Engineer: The site includes the only tyrosine in our target, a DUF3717 domain-containing protein. The binder is a nanobody, numbered sequentially along its chain.

Target: MNQPDSSAPVPPDAVSIAEIEAAINVWRNRSPAPTGPDELLVLCAEARVLADVYGVMIVSCSTSVPRSSLTATQAAALLGART

Starting binder: EVQLVESGGRLVRTGGSLRLSCAASGSIDNIDALGWFRQAPGKEREVVALIIEKFGITWHADFVKGRFTISRDNAKNTVYLQMNSLKPEDTAVYYCAAMNFSTRKRYWGQGTQVTVSS

In silico complex, binder last:
């Protein structure tokens, strides 16, 4: 049994909502802790551009988006969270 | 169940400002996002701005960036939408919304009418 299983038909060009959430958490954890309740609304630029993707997914009830739908800045923020 | 009550909608002139309020009550546990949607006559309801509780971040639609700002007070039960530089195309019923991502449930207020005259 040397064959890969069939669980990999999802194209590599899709980005899941879980991947977006994980990336936002990475960038949030790299930022200083907020000093008050309203401070939670100010995050680093990388988390903010990923929040745009997340907000669209939430309002559209989508669990994934094509990687090609990401802007260069969004794609860079996603990649930077993995490194 | 969550109850959302909007207030502050009224008639304003082009270029004017307006602040909407949304009081949230009831079982607000497990609400992942709070925010504002709007629906103009003959159009679909569209998202305006969100506070994403899980990450403590705000999100604003491109058509309102620089003009509208979502915020909340320190009590955490009231969400605001500050609307500046209003245009006639901002005329709509504005709805407060609460969303649970896991259940995909959305809770809506009854809406508050904003009318921007030229």

Analyst: The structures come from modelling, and the binding effects are computed from them rather than measured. That tyrosine, target Tyr54, sits on a helix beneath the binder's CDR2 loop, while CDR3 meets target Ile58 and Val59. Each variant is built on, and compared with, the incumbent, the best design so far.

Engineer: Do Ile52 to Leu and Lys54 to Ala make this a weaker binder?

Analyst: Not weaker, about equivalent in the prediction, so the incumbent stays. In CDR2, Ile52 rests on target Tyr54 and Lys54 forms a salt bridge with target Glu21. Alanine cannot keep that bridge, but the pose is too uncertain to explain the tolerance.

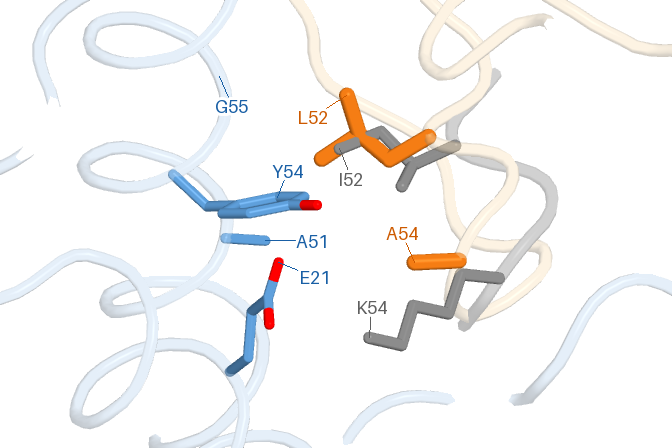
Ile52 to Leu and Lys54 to Ala, old side chains gray and new orange, with target Glu21 and Tyr54 in blue. Dashes in these pictures mark polar contacts in a single prediction; some don't hold up in repeat predictions, and the text doesn't count them.

Engineer: Do Phe55 to Asp and Thr58 to Ile improve affinity?

Analyst: No, predicted affinity drops. In CDR2, Phe55 lies against target Glu21, Ile24 and Tyr54, while Thr58 has no stable contact. No reliable pose emerges, but a carboxylate plausibly suits neither the hydrophobic surface nor the nearby glutamate.

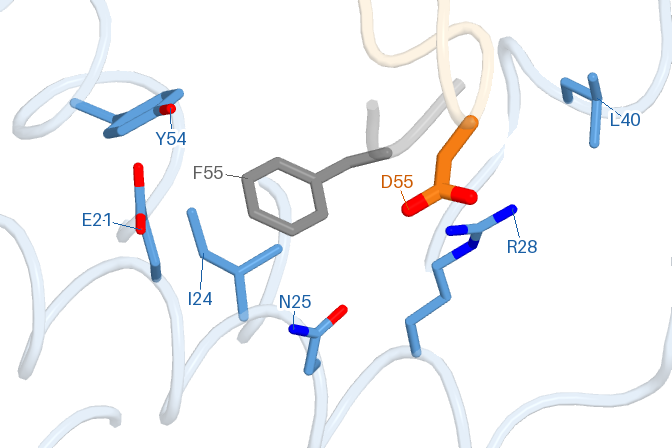
Phe55 to Asp, overlaid on the earlier pose, with target Glu21, Ile24 and Tyr54.

Engineer: What happens with Phe55 to Asn and Arg104 to Asn?

Analyst: Binding is expected to deteriorate. Arg104, in CDR3, only grazes target Cys61 and Thr63, so trading Phe55's ring for a small polar group is the likelier cause. The pose is unresolved, though, and neither substitution is isolated.

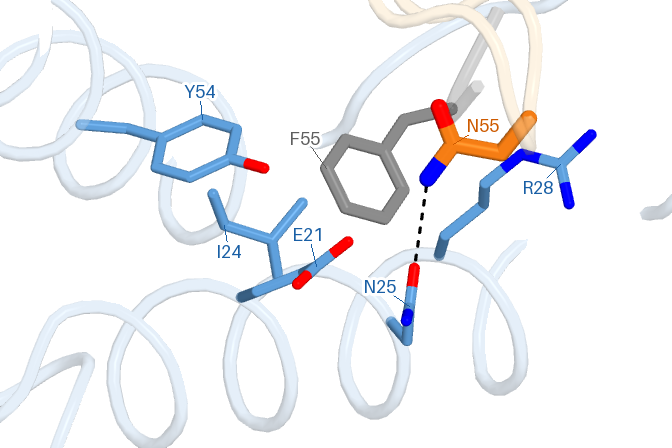
Phe55 to Asn, with target Glu21, Ile24 and Tyr54.

Engineer: Judge Phe55 to Leu, Ile57 to Leu, Met99 to Asn and Phe101 to Val: does binding drop?

Analyst: No, predicted binding holds steady, and the incumbent stays. Binder Ile57 contacts target Leu43 and Ala51; in CDR3, Phe101 presses on target Ile58 and Met99 brushes it. The new contacts are uncertain, but three replacements remain hydrophobic, which may preserve enough packing.

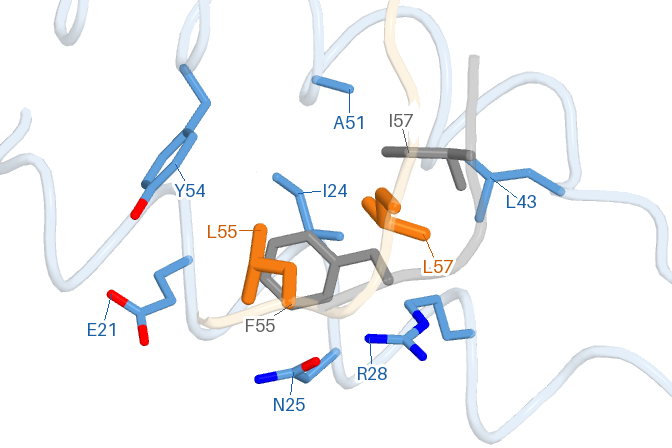
Phe55 to Leu and Ile57 to Leu, with target Ile24, Leu43, Ala51 and Tyr54.

Engineer: Does the variant with Phe55 to Met and Arg104 to Leu bind less well than the incumbent?

Analyst: No, about as well in the model, so it is not adopted. Met55 keeps the ring's packing partners, and its backbone hydrogen-bonds to target Arg28. Leu104 just skims target Cys61. Binder position 55 apparently need not be aromatic.

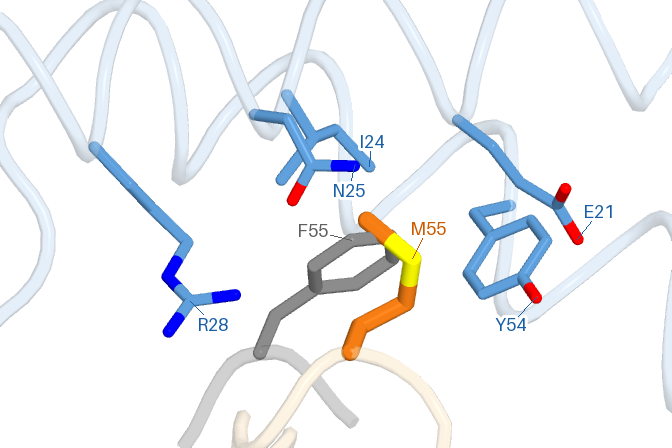
Phe55 to Met, with target Glu21, Ile24, Arg28 and Tyr54.

Engineer: Do Gly56 to Ile and Arg106 to Tyr weaken the binder?

Analyst: It is predicted to be equivalent, so neither is kept. Binder Gly56's backbone hydrogen bond to target Leu41 disappears. In CDR3, Arg106's bonds to the backbone of target Ile58 and Val59 give way to glancing contacts. Binder Lys54 gains packing on target Glu21, and binder Ile57 takes over from Phe55 against target Tyr54, perhaps compensating.

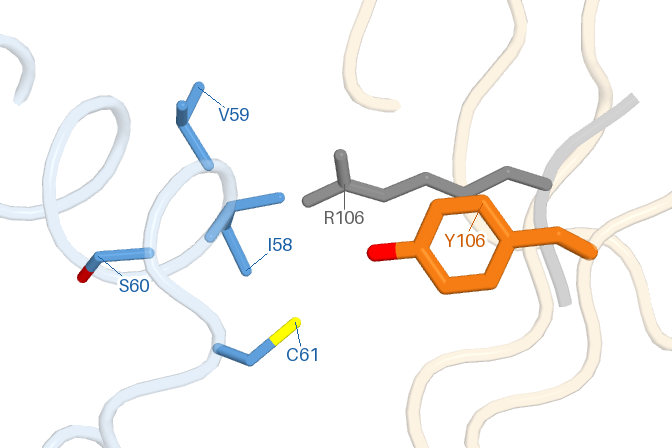
Arg106 to Tyr, with target Ile58, Val59 and Cys61.

Engineer: Do Phe55 to Val and Gly56 to Ala improve affinity?

Analyst: No, computed affinity is steady, and the incumbent stands. Ala56 loses the bond to target Leu41. Val55, though small, still reaches target Glu21, Ile24 and Tyr54, and its backbone bonds to target Arg28. Hydrophobic character seems to matter more than size there.

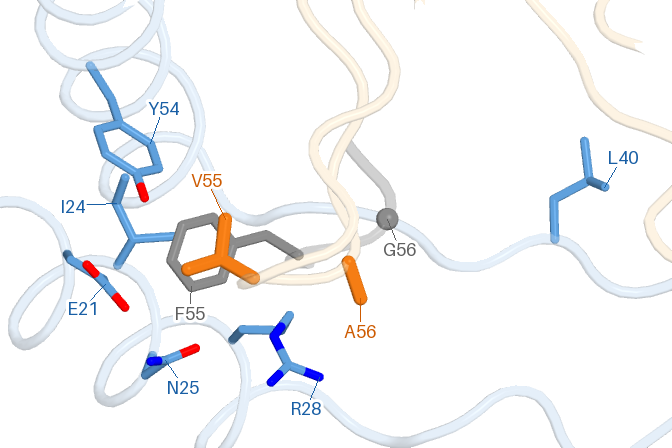
Phe55 to Val and Gly56 to Ala, with target Ile24, Arg28 and Tyr54.

Engineer: What happens with Ile52 to Glu, Lys54 to Glu, Phe55 to Ile and Gly56 to Glu?

Analyst: Modelled binding deteriorates. Glutamates replace a hydrophobic contact with target Tyr54, the positive partner of target Glu21, and the glycine bonded to target Leu41. Charge repulsion and lost packing are plausible causes, without a dependable pose to confirm them.

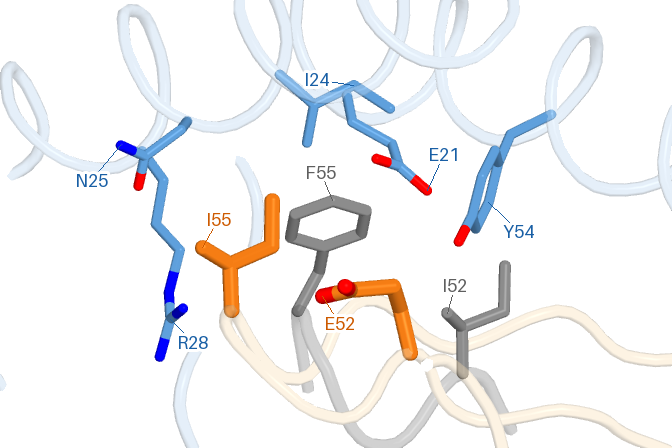
Phe55 to Ile and Ile52 to Glu, with target Glu21, Ile24 and Tyr54.

Engineer: Judge Gly56 to Ile with Met99 to Ile: does binding drop?

Analyst: No, predicted binding climbs sharply, making this the incumbent. The binder shifts: its Phe101 gains target Cys61 and Ser62, and its Lys54 settles against target Glu21. Ile56 merely brushes target Leu41, and Ile99 lightly meets target Ile58, Val59 and Cys61, so the benefit may come from repositioning. Ile56 brings no gain alongside Tyr106, which points to Ile99 or the combination without proving either.

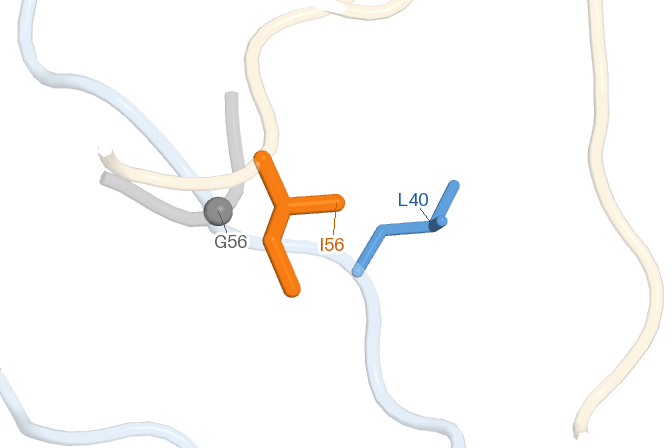
Gly56 to Ile, with target Leu40.

Engineer: With Asp32 to Asn, Ile52 to Phe, Phe101 to Val and Ser102 to Pro, does it bind less well?

Analyst: No, better by prediction, and all four carry forward. In CDR1, Asn32 hydrogen-bonds to target Glu21 and Tyr54 and touches target Ile58, where aspartate has no steady partner. The larger Phe52 adds target Ala51 and Gly55 to Tyr54 and Ile58; glycine's missing side chain probably leaves room for a ring. Val101 keeps most of its predecessor's contacts, and Pro102 makes no lasting one. The credit cannot be divided.

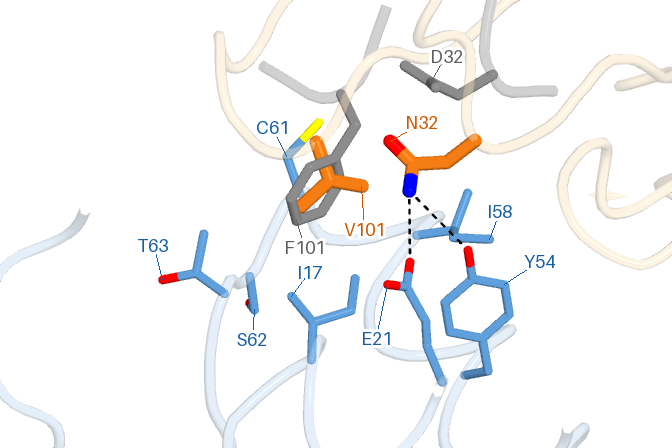
Phe101 to Val and Asp32 to Asn, with target Ile17, Glu21, Tyr54 and Ile58.

Engineer: Do Arg104 to Lys and Arg106 to Ile make a weaker binder?

Analyst: Yes, weaker in the prediction. Lys104 preserves the hydrogen bond to target Cys61's backbone, but Ile106's side chain cannot donate arginine's bond to target Val59. That loss may matter. Binder Asn32 also loses its hydrogen bonds, and binder Ala33 leaves target Ile58.

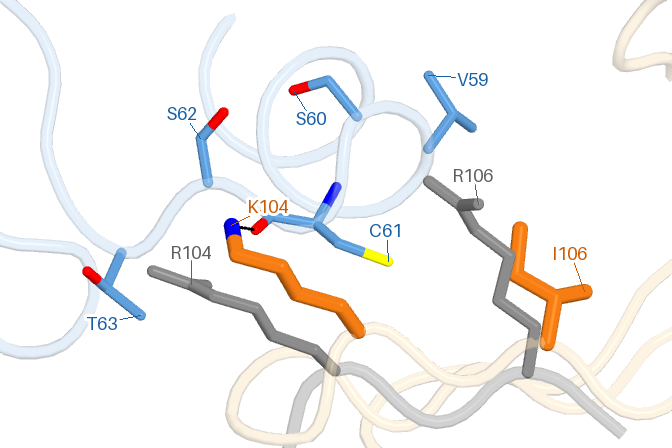
Arg104 to Lys and Arg106 to Ile, with target Val59 and Cys61.

Engineer: Do Lys54 to Ile and Arg106 to Tyr improve affinity?

Analyst: No, expected affinity drops. Tyr106 still bonds to target Val59's backbone, but Ile54 gives up the salt bridge and close packing with target Glu21. The same binder Asn32 and Ala33 contacts vanish. Losing the charge may hurt in this pose, although the earlier Ala54 variant tolerates it.

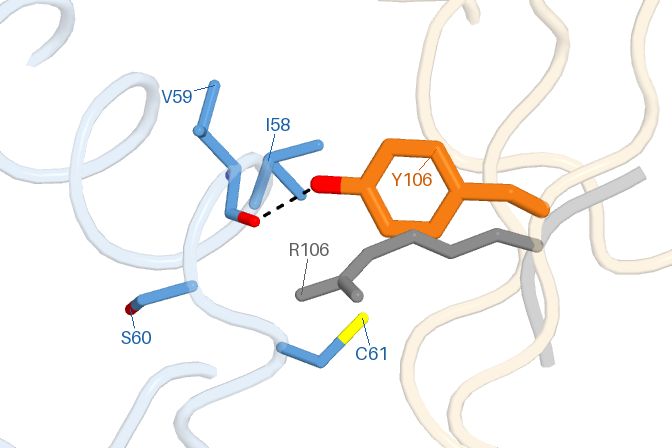
Arg106 to Tyr, with target Val59 and Cys61.

Engineer: What happens with Arg104 to Trp and Arg106 to Tyr?

Analyst: Binding is predicted to deteriorate. Trp104 spreads across target Ile17, Ile58 and Cys61 through Thr63, but loses the backbone bond to Cys61. Tyr106 bonds to target Ile58 instead of Val59. Binder Val101 and Asn32 both lose packing, suggesting that the bulky rings displace useful neighbours.

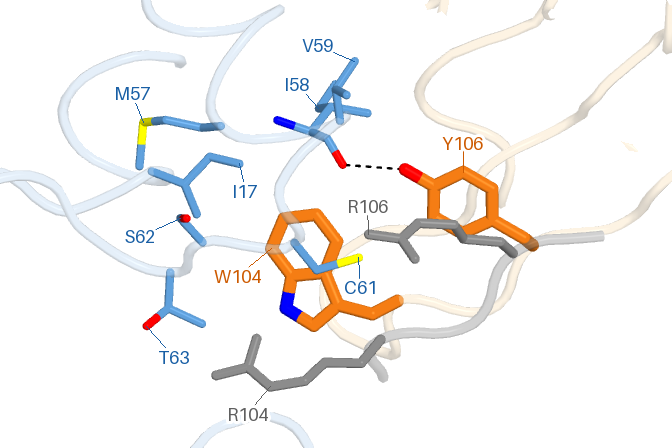
Arg104 to Trp and Arg106 to Tyr, with target Ile17, Ile58, Cys61 and Thr63.

Engineer: Judge Glu53 to Leu, Lys54 to Arg, Phe55 to Leu and Arg104 to Lys: does binding drop?

Analyst: No, computed binding climbs, and this becomes the incumbent. Arg54 maintains the bridge to target Glu21, Leu55 keeps most of the ring's contacts, and Lys104 both bonds to and rests on target Cys61. Leu53 has no stable partner, though removing an acid might ease the approach to target Glu21. The contacts do not single out a cause. Binder Asn32's hydrogen bonds and Ala33's packing disappear here too, so they seem dispensable.

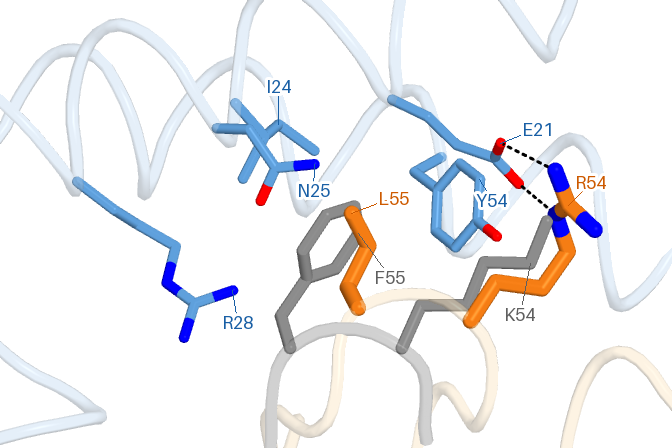
Phe55 to Leu and Lys54 to Arg, with target Glu21, Ile24 and Tyr54.

Engineer: Does the variant with Ile56 to Asp and Thr58 to Pro bind less well?

Analyst: No, it is modelled to bind better, and both are kept. Ile56 only grazes target Arg28, and neither replacement holds a contact. Elsewhere, binder Ala33, Phe52 and Trp59 gain packing on target Ile58, Ala51 and Gly55, respectively. The effect may be indirect, perhaps through proline restricting CDR2's shape.

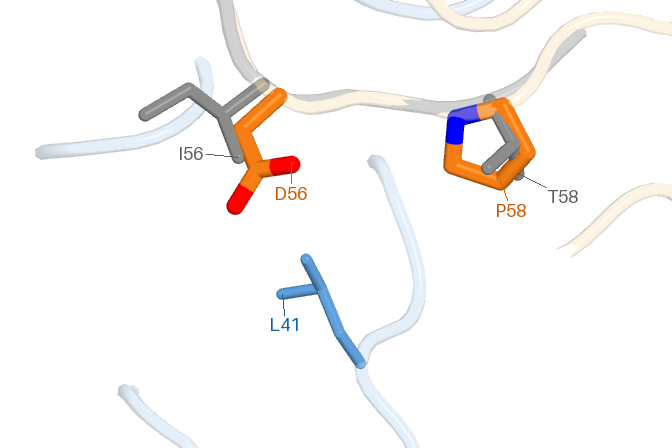
Ile56 to Asp and Thr58 to Pro, with target Leu41.

Engineer: Do Phe52 to Tyr and Asn100 to Tyr weaken the binder?

Analyst: Yes, it is predicted to be far weaker. Tyr52 hydrogen-bonds to the backbone of target Ala51 and Gly55 but loses packing on target Ala51 and Ile58, while binder Trp59 leaves target Gly55. Tyr100 loses asparagine's faint touch on target Cys61. Tyr52's hydroxyl may disrupt a snug hydrophobic fit, though Tyr100 could also contribute.

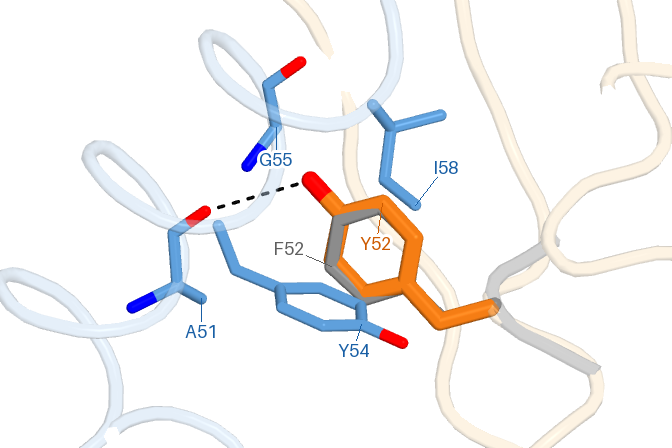
Phe52 to Tyr, with target Ala51, Tyr54, Gly55 and Ile58.

Engineer: Which design comes out best overall?

Analyst: The incumbent that adds Asp56 and Pro58, predicted to bind far better than the start: EVQLVESGGRLVRTGGSLRLSCAASGSIDNINALGWFRQAPGKEREVVALIFLRLDIPWHADFVKGRFTISRDNAKNTVYLQMNSLKPEDTAVYYCAAINVPTKKRYWGQGTQVTVSS

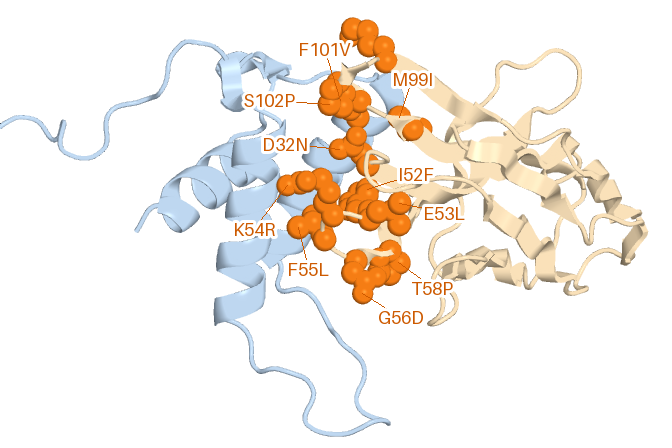
The final complex, target pale blue and binder pale orange, with side chains that differ from the start as orange spheres.

Engineer: What does this target want from a binder?

Analyst: The predictions favor hydrophobic cover along the helix carrying target Tyr54 and Ile58. Binder Phe52 and Trp59 lay rings over target Gly55, while binder Asn32, Ala33, Ile99 and Val101 surround target Ile58. Framework Phe37 and Val47 meet target Val59, and binder Ile57 meets target Leu43.

Around that core, they favor a hydrophobic side chain at binder position 55, a positive one at 54 facing target Glu21, and slender hydrogen-bond donors, Lys104 and Arg106, reaching the backbone of target Cys61 and Val59.

They disfavor variants with small polar residues at binder position 55, clustered glutamates in CDR2, isoleucine at 106, bulky rings at both 104 and 106, or tyrosines at both 52 and 100. Every variant combines substitutions, so each single-position preference remains an inference.